# Side-chain replacements in a minibinder for general odorant-binding protein 56a-like

The site on general odorant-binding protein 56a-like posed a mixed chemical problem: a binder had to cover a largely hydrophobic helix while also meeting charged side chains and a proline-containing loop. The starting design, an 89-residue minibinder, addressed this surface with two helices. Structures and outcomes were computed rather than measured, and every statement about binding rests on a predicted score for the interface.

Target sequence: MKTLLVLAVCFIAAQALTDEQKDKLKKHRSECLVETKADEQLVNKLKTGDFKTENEPLKKYALCMLIKSELMTKDGKFKKDIALAKVPNAAEKPAVEKLIDTCLANKGNTPHQTAWNYSKCYHEKDPKHSIFQ

Starting binder sequence: SHNTPEEAKKEMKELVEEYKEMIALRPTIKELKEIAQQQLKEAESKKSKAKLRATIRLLDAARELLLRQMKEVVEEYFEKLREYRRLKN

Structure prediction before any mutation:
Amino acid sequence: MKTLLVLAVCFIAAQALTDEQKDKLKKHRSECLVETKADEQLVNKLKTGDFKTENEPLKKYALCMLIKSELMTKDGKFKKDIALAKVPNAAEKPAVEKLIDTCLANKGNTPHQTAWNYSKCYHEKDPKHSIFQ
Amino acid sequence: SHNTPEEAKKEMKELVEEYKEMIALRPTIKELKEIAQQQLKEAESKKSKAKLRATIRLLDAARELLLRQMKEVVEEYFEKLREYRRLKN
Repeated sequence: MKTLLVLAVCFIAAQALTDEQKDKLKKHRSECLVETKADEQLVNKLKTGDFKTENEPLKKYALCMLIKSELMTKDGKFKKDIALAKVPNAAEKPAVEKLIDTCLANKGNTPHQTAWNYSKCYHEKDPKHSIFQ
Repeated sequence: SHNTPEEAKKEMKELVEEYKEMIALRPTIKELKEIAQQQLKEAESKKSKAKLRATIRLLDAARELLLRQMKEVVEEYFEKLREYRRLKN
């Protein structure tokens, strides 16, 4: 197969870019834990899909993570254009946009409530690409 | 190096399928490079930037290799076409 070396390079590059994204999220998580005083044990439970505990520090943690990823403003406005620009496969963008719209439908009374509602919904539907991964 | 028109035609068909696979890889390389370039814009540490620049160089090399392989498949195809025509005569 003439393409085997090219395929191997693509796989290596994809893994490197995934690792870099995970490192960036780890940095944001550390910063947001400090800024919001959220309980790290409770944040770990979000990663596994356990949303049973819901409190103000966790909601502010969700907003902090979205702000640092440039997906939401401090006042809770979602930046859909930026979110869709991060989707490399154009064929997947309509499905991702639908998921974003679905998860934005339940707005909260505060920016951090809106961030929580969105992030919980997104994680329940696509945990590998949620802010809580 | 085959003895029949049918064998030449089979090899030509295999080259067409190989070329289609190469065409399909071009957008994959492009998308990976665009992601790497975006991550590079957002990177804060020298270590992350160096890794991302190395990834971009690797993807550029893969693109150049793919281009050369595609040219070789085209050349092989036309060589087999000449052989097919010779065998049919």

Each variant was made from the current lead, initially the starting design, and compared with it. All replacements were in the binder.

## L25->N/L32->V

In the first helix, L25 lay against target T3, V6 and L7, and L32 against target C10 and A14. The variant was far inferior by the score. N25 retained only L7, V32 shifted to target A13, and binder E18 and E76 lost target K2. Reduced hydrophobic coverage was a plausible cause, though neither replacement was isolated.

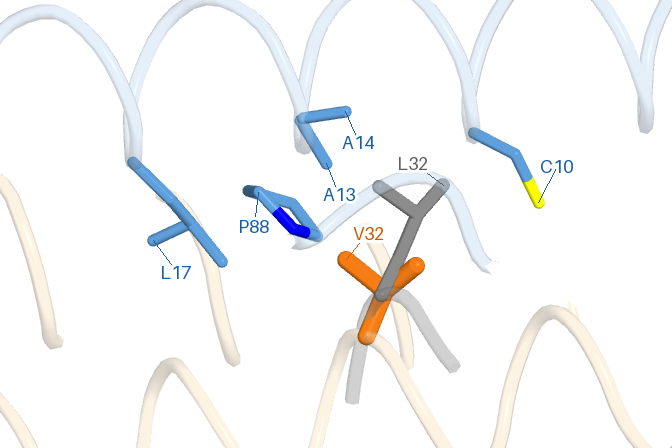
L32->V beside target C10, A13, A14, L17 and P88, with the old side chain gray, the new one orange and target residues blue. The close-ups each come from a single predicted structure, whose polar contacts are dashed; the text follows the consensus of the predictions, so the two can differ.

## L32->T/L65->D

L32 covered target C10 and A14, while L65, in the second helix, covered target L5 and V6. Together these replacements were predicted to weaken binding. T32 merely grazed target A13, L17 and P88, and D65 made no persistent contact. Shorter polar groups probably replaced the leucine packing with nothing comparable.

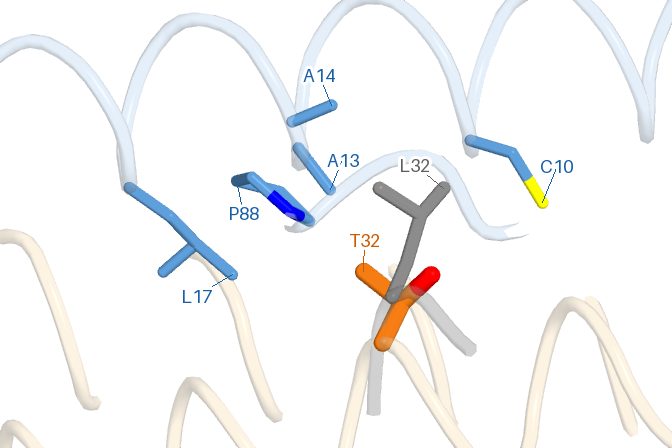
L32->T with target C10, A13, A14, L17 and P88.

## A62->K/E76->Q

In the second helix, A62 sat against target V9, and E76 formed a salt bridge with target K2. By the score, this pair was greatly inferior. The binder could not be placed reliably, so new contacts were unknown. A long, charged lysine may have fitted poorly against valine, and glutamine could not preserve the charge pair.

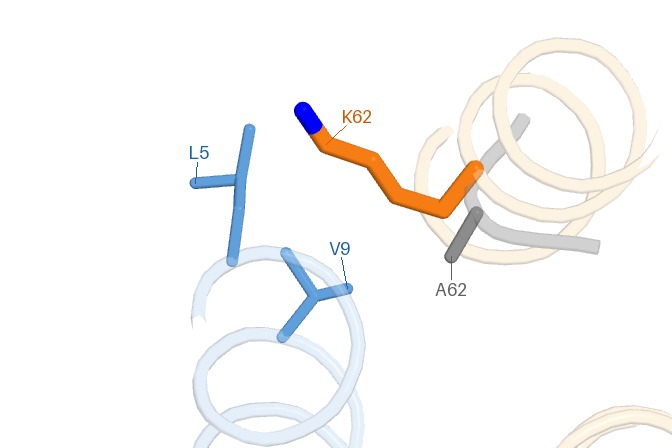
A62->K with target L5 and V9.

## L25->N/I35->P

L25 contacted target T3, V6 and L7, and I35, further along the first helix, contacted target L17 and P88. Weaker binding was predicted. P35 kept the same partners, but N25 only brushed T3 and L7. Lost nonpolar packing, helix strain from proline, or both may have outweighed a new backbone hydrogen bond between binder E42 and target K24.

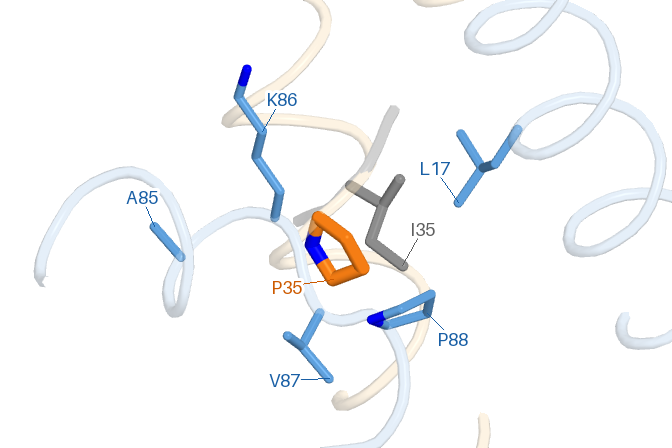
I35->P with target L17, A85, K86, V87 and P88.

## E31->W

E31, in the first helix, rested on target loop residues P88 and N89. Tryptophan left predicted binding essentially unchanged, and the starting design remained the current lead. W31 made only glancing contact with that loop, suggesting that its large ring found little surface to bury.

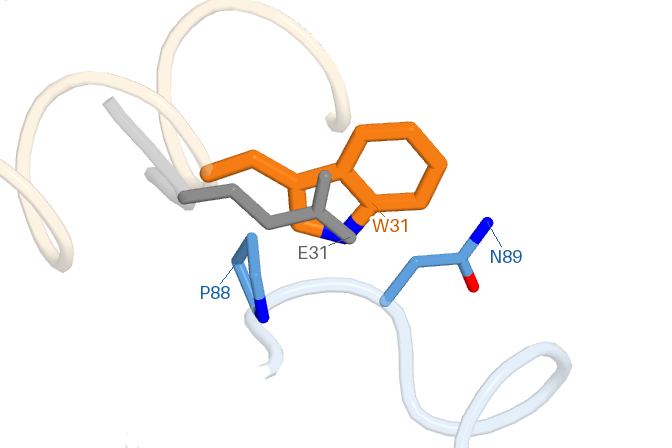
E31->W with target P88 and N89.

## L32->Q/L59->Q

L32 lay on target C10 and A14, and L59, in the second helix, on target A13. The variant was superior by the score and became the current lead, carrying both glutamines forward.

Q32 hydrogen-bonded to the backbone of target C10 and P88 while packing against those residues and L17. Q59 touched the target only lightly. Nearby, binder T28 gained a hydrogen bond to the backbone of target A90, E31 formed a salt bridge with target K93, and I35 reached target A85. Glutamine at 32 appeared to link the target's helix and loop through an amide that leucine lacks, although this pair alone could not apportion the credit.

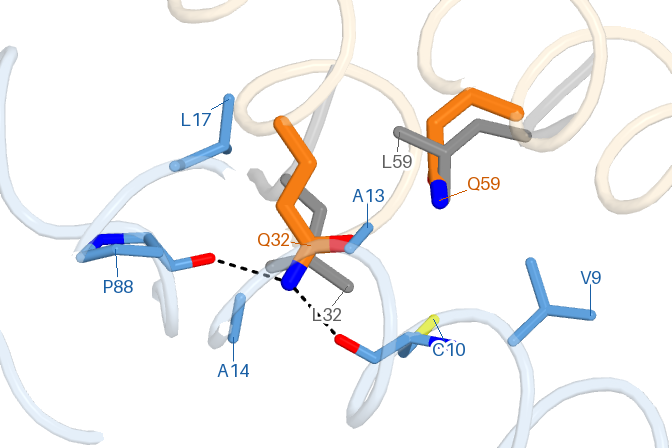
L32->Q/L59->Q with target V9, C10, A13, A14, L17 and P88.

## L66->F/E72->K

In the second helix, L66 contacted target V6, and E72 lay at the fringe of target K2. The prediction was for much weaker binding. F66 still met V6, but K72 had no lasting partner, binder M22 lost target K2 and T3, and L25 lost T3. The bulkier ring or the positive charge near K2 may have disturbed this end of the interface.

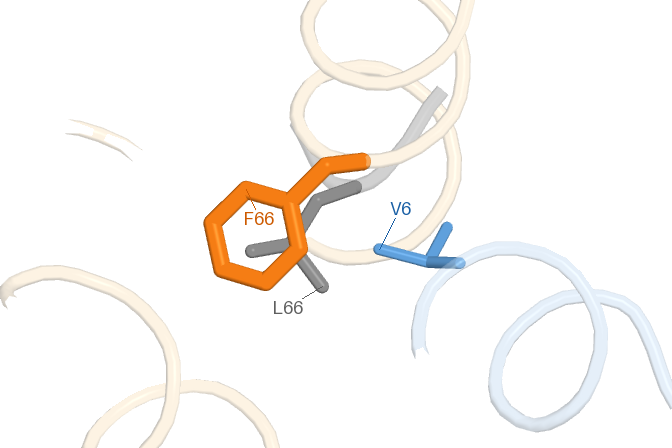
L66->F with target V6.

## P27->A/Q32->L

Binder P27, in the first helix, grazed target A90, while Q32 bonded to the backbone of target C10 and P88. This variant proved inferior by the score. A27 made no consistent contact, and L32 packed against target C10, A14, L17 and P88 without hydrogen bonding. Binder T28 also lost target C10 and A90. Packing apparently did not compensate for the polar links, though A27 may have contributed to the decline.

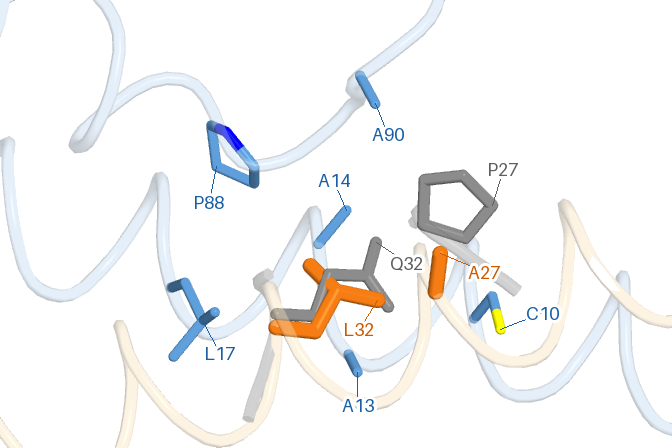
P27->A/Q32->L with target C10, A13, A14, L17, P88 and A90.

## Q32->N

Q32 spanned the backbone of target C10 and P88 and also touched target L17. Shortening it by one methylene was predicted to weaken binding sharply. N32 kept the bond to C10 but not to P88, and binder T28, E31 and I35 lost target A90, K93 and A85, respectively. The amide alone seemed insufficient without glutamine's reach.

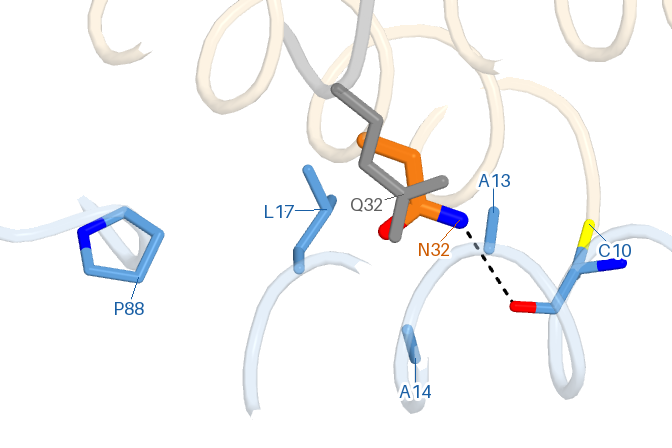
Q32->N with target C10, A13, A14, L17 and P88.

## A36->P/E44->R

A36, in the first helix, had marginal contact with target L17, and loop residue E44 paired with target K27. The result was markedly inferior by the score. No dependable binding geometry emerged. Proline could have distorted the helix, and arginine could have turned attraction to K27 into repulsion.

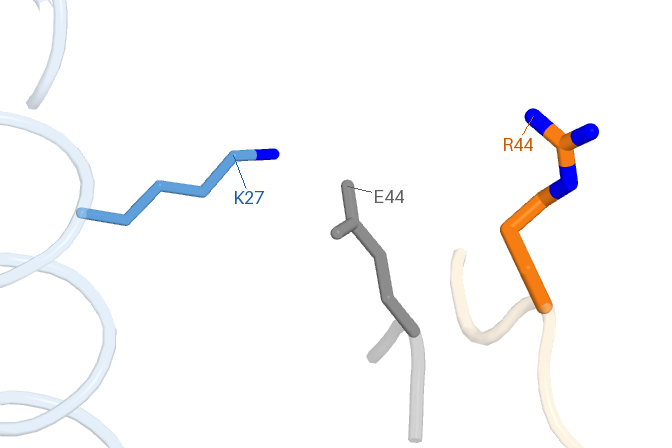
E44->R, overlaid on the earlier design's pose, with target K27.

## Q32->L/T55->I

Q32 linked target C10 and P88, and T55, in the second helix, rested on target A13. These replacements weakened predicted binding. L32 contacted target C10 and A14, and I55 moved to target A16 and L17. The binder's links to target A90, K93 and A85 disappeared, suggesting that added hydrophobicity did not offset a looser hold around the loop.

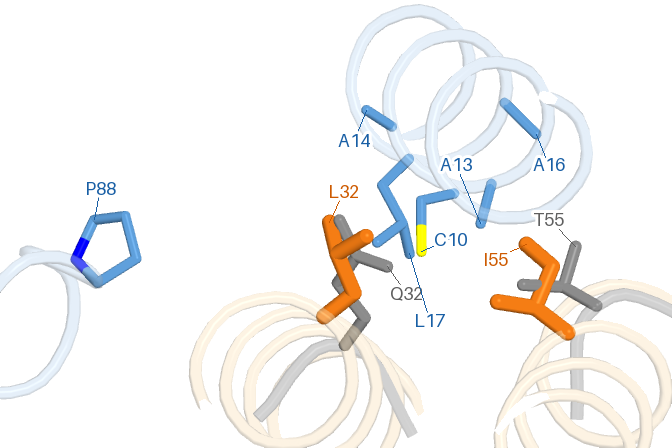
Q32->L/T55->I with target C10, A13, A14, A16, L17 and P88.

## E42->Y/L58->I

E42, in the first helix, paired with target K24 but lay near the like-charged target E70. L58, in the second, skimmed target V9. The score placed the variant far below the current lead. Its position on the target was uncertain, so contacts offered no explanation. Losing the salt bridge or introducing a β-branched residue into the helix were both possible causes.

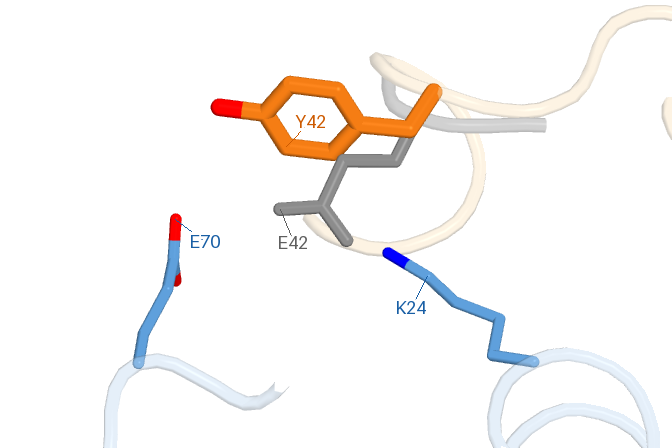
E42->Y, overlaid on the earlier design's pose, with target K24 and E70.

## E44->D

Loop residue E44 formed a salt bridge with target K27. With aspartate, the design was comparable by the score, and the replacement was not carried forward. D44 kept the bridge, presumably because the loop and the flexible lysine accommodated a shorter acid.

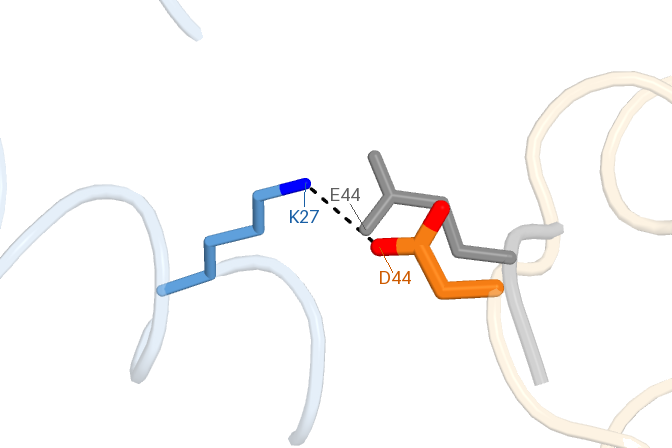
E44->D with target K27.

## Q32->L

This replacement removed the amide that bonded to the backbone of target C10 and P88, leaving Q59 in place. On its own, it was predicted to weaken binding. L32 returned to target C10 and A14, binder T28 lost its bond to target A90, and I35 lost target A85 and K86. This isolated a contribution from Q32, most likely its linking of helix and loop.

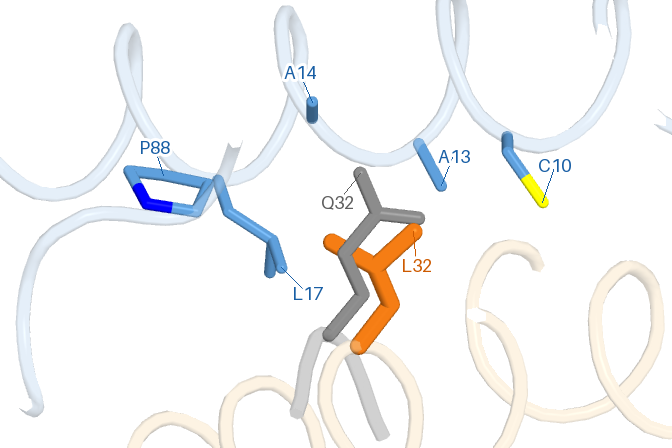
Q32->L with target C10, A13, A14, L17 and P88.

## M22->Y

M22, in the first helix, lay against target K2 and T3. Tyrosine was inferior by the score, and by a wide margin. Y22 hydrogen-bonded to T3, but binder Q69 lost its bond to the K2 backbone, E76 lost its salt bridge to K2, and L25 left T3. The rigid ring probably disrupted an arrangement that flexible methionine allowed.

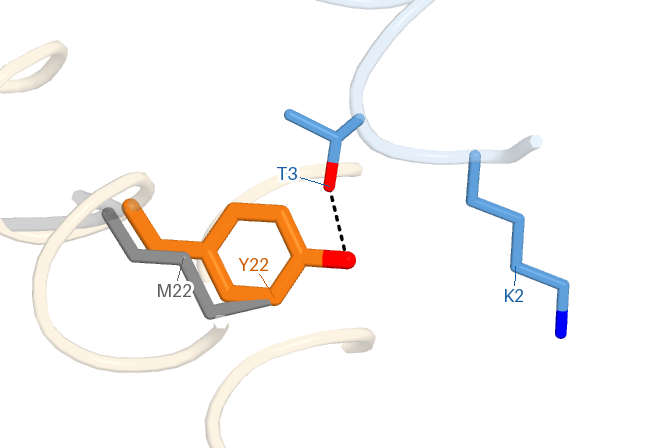
M22->Y with target K2 and T3.

## L52->K

L52, in the second helix, packed against target E20. A large loss of binding strength was predicted for lysine. The modelled complex was too uncertain to establish whether K52 paired with E20. Leucine may have supplied packing or helix support that an opposite charge could not replace.

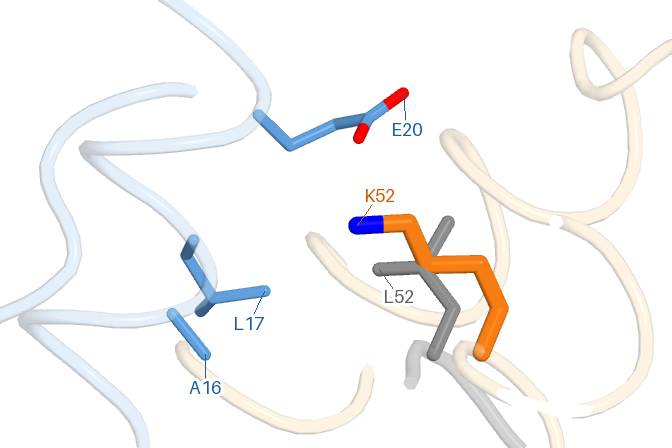
L52->K, overlaid on the earlier design's pose, with target A16, L17 and E20.

## E31->D

In the current lead, E31 formed a salt bridge with target K93. The shorter acid was predicted to strengthen binding, and this variant became the current lead. D31 retained the bridge, while binder L25 lost target V6. These contacts did not explain the gain, although a less flexible side chain might pay less entropy to pair with lysine.

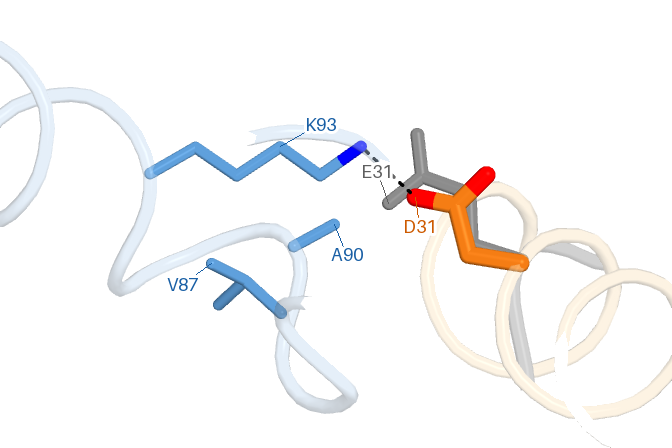
E31->D with target V87, A90 and K93.

## I29->F

I29, in the first helix, lightly touched target V6 and C10. Phenylalanine made the design substantially inferior by the score. F29 packed against both residues, but binder L25 lost target T3, and S48 lost its hydrogen bond to target E20. The larger ring may have gained local contact by shifting the binder elsewhere.

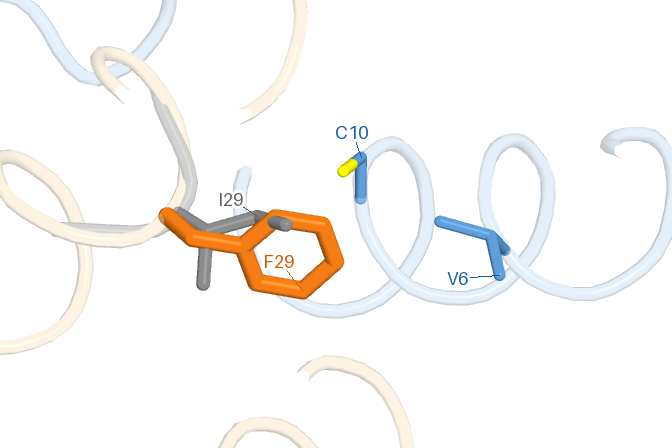
I29->F with target V6 and C10.

## Q32->L/Q38->E

Q32 bridged target C10 and P88, whereas Q38, also in the first helix, had no regular target partner. Binding was predicted to weaken greatly. L32 packed on target C10, A14 and P88, E38 remained unengaged, and the binder's links to target A90, K93 and K86 were lost. This resembled the earlier leucine reversions, but the contacts did not explain the larger decline.

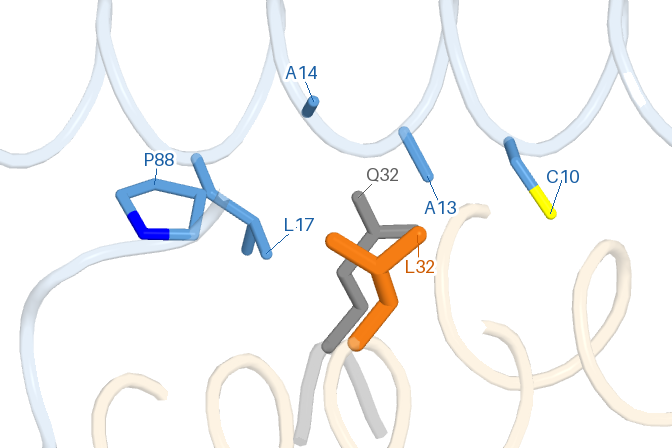
Q32->L with target C10, A13, A14, L17 and P88.

## Final design

The best design overall carried E31->D/L32->Q/L59->Q. It was superior to the starting design by the score, and its interface was predicted with confidence.

Final binder sequence: SHNTPEEAKKEMKELVEEYKEMIALRPTIKDQKEIAQQQLKEAESKKSKAKLRATIRLQDAARELLLRQMKEVVEEYFEKLREYRRLKN

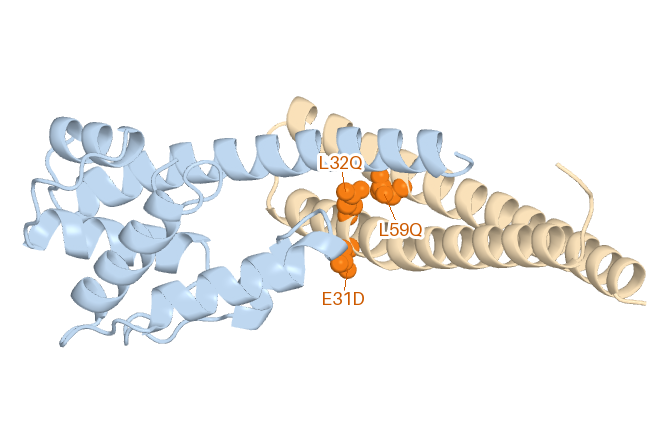
The final complex, with the target pale blue, the binder pale orange and side chains that differ from the start shown as orange spheres.

## What the predictions favored at this site

The clearest preference was for glutamine at binder position 32, long and polar enough to bond to the backbone of both target C10 and P88. Leucine and asparagine were each inferior there, whereas the value of Q59 was never isolated. Binder T28 and I35 extended the hold to target A90, A85 and K86. Acids suited the target's lysines: aspartate was preferred at 31 for K93, either acid served at 44 for K27, and E76 paired with K2.

Along the target's hydrophobic helix, the favored design kept nonpolar side chains at M22, L25, A62, L65 and L66, with polar Q69, Q39 and S48 bonding to target K2, L17 and E20. The predictions argued against aromatic bulk at 22 and 29 and lysine at 52. They also disfavored helical prolines, short polar groups at 25 and 65, and positive charge near target lysines, although that evidence came only from paired replacements.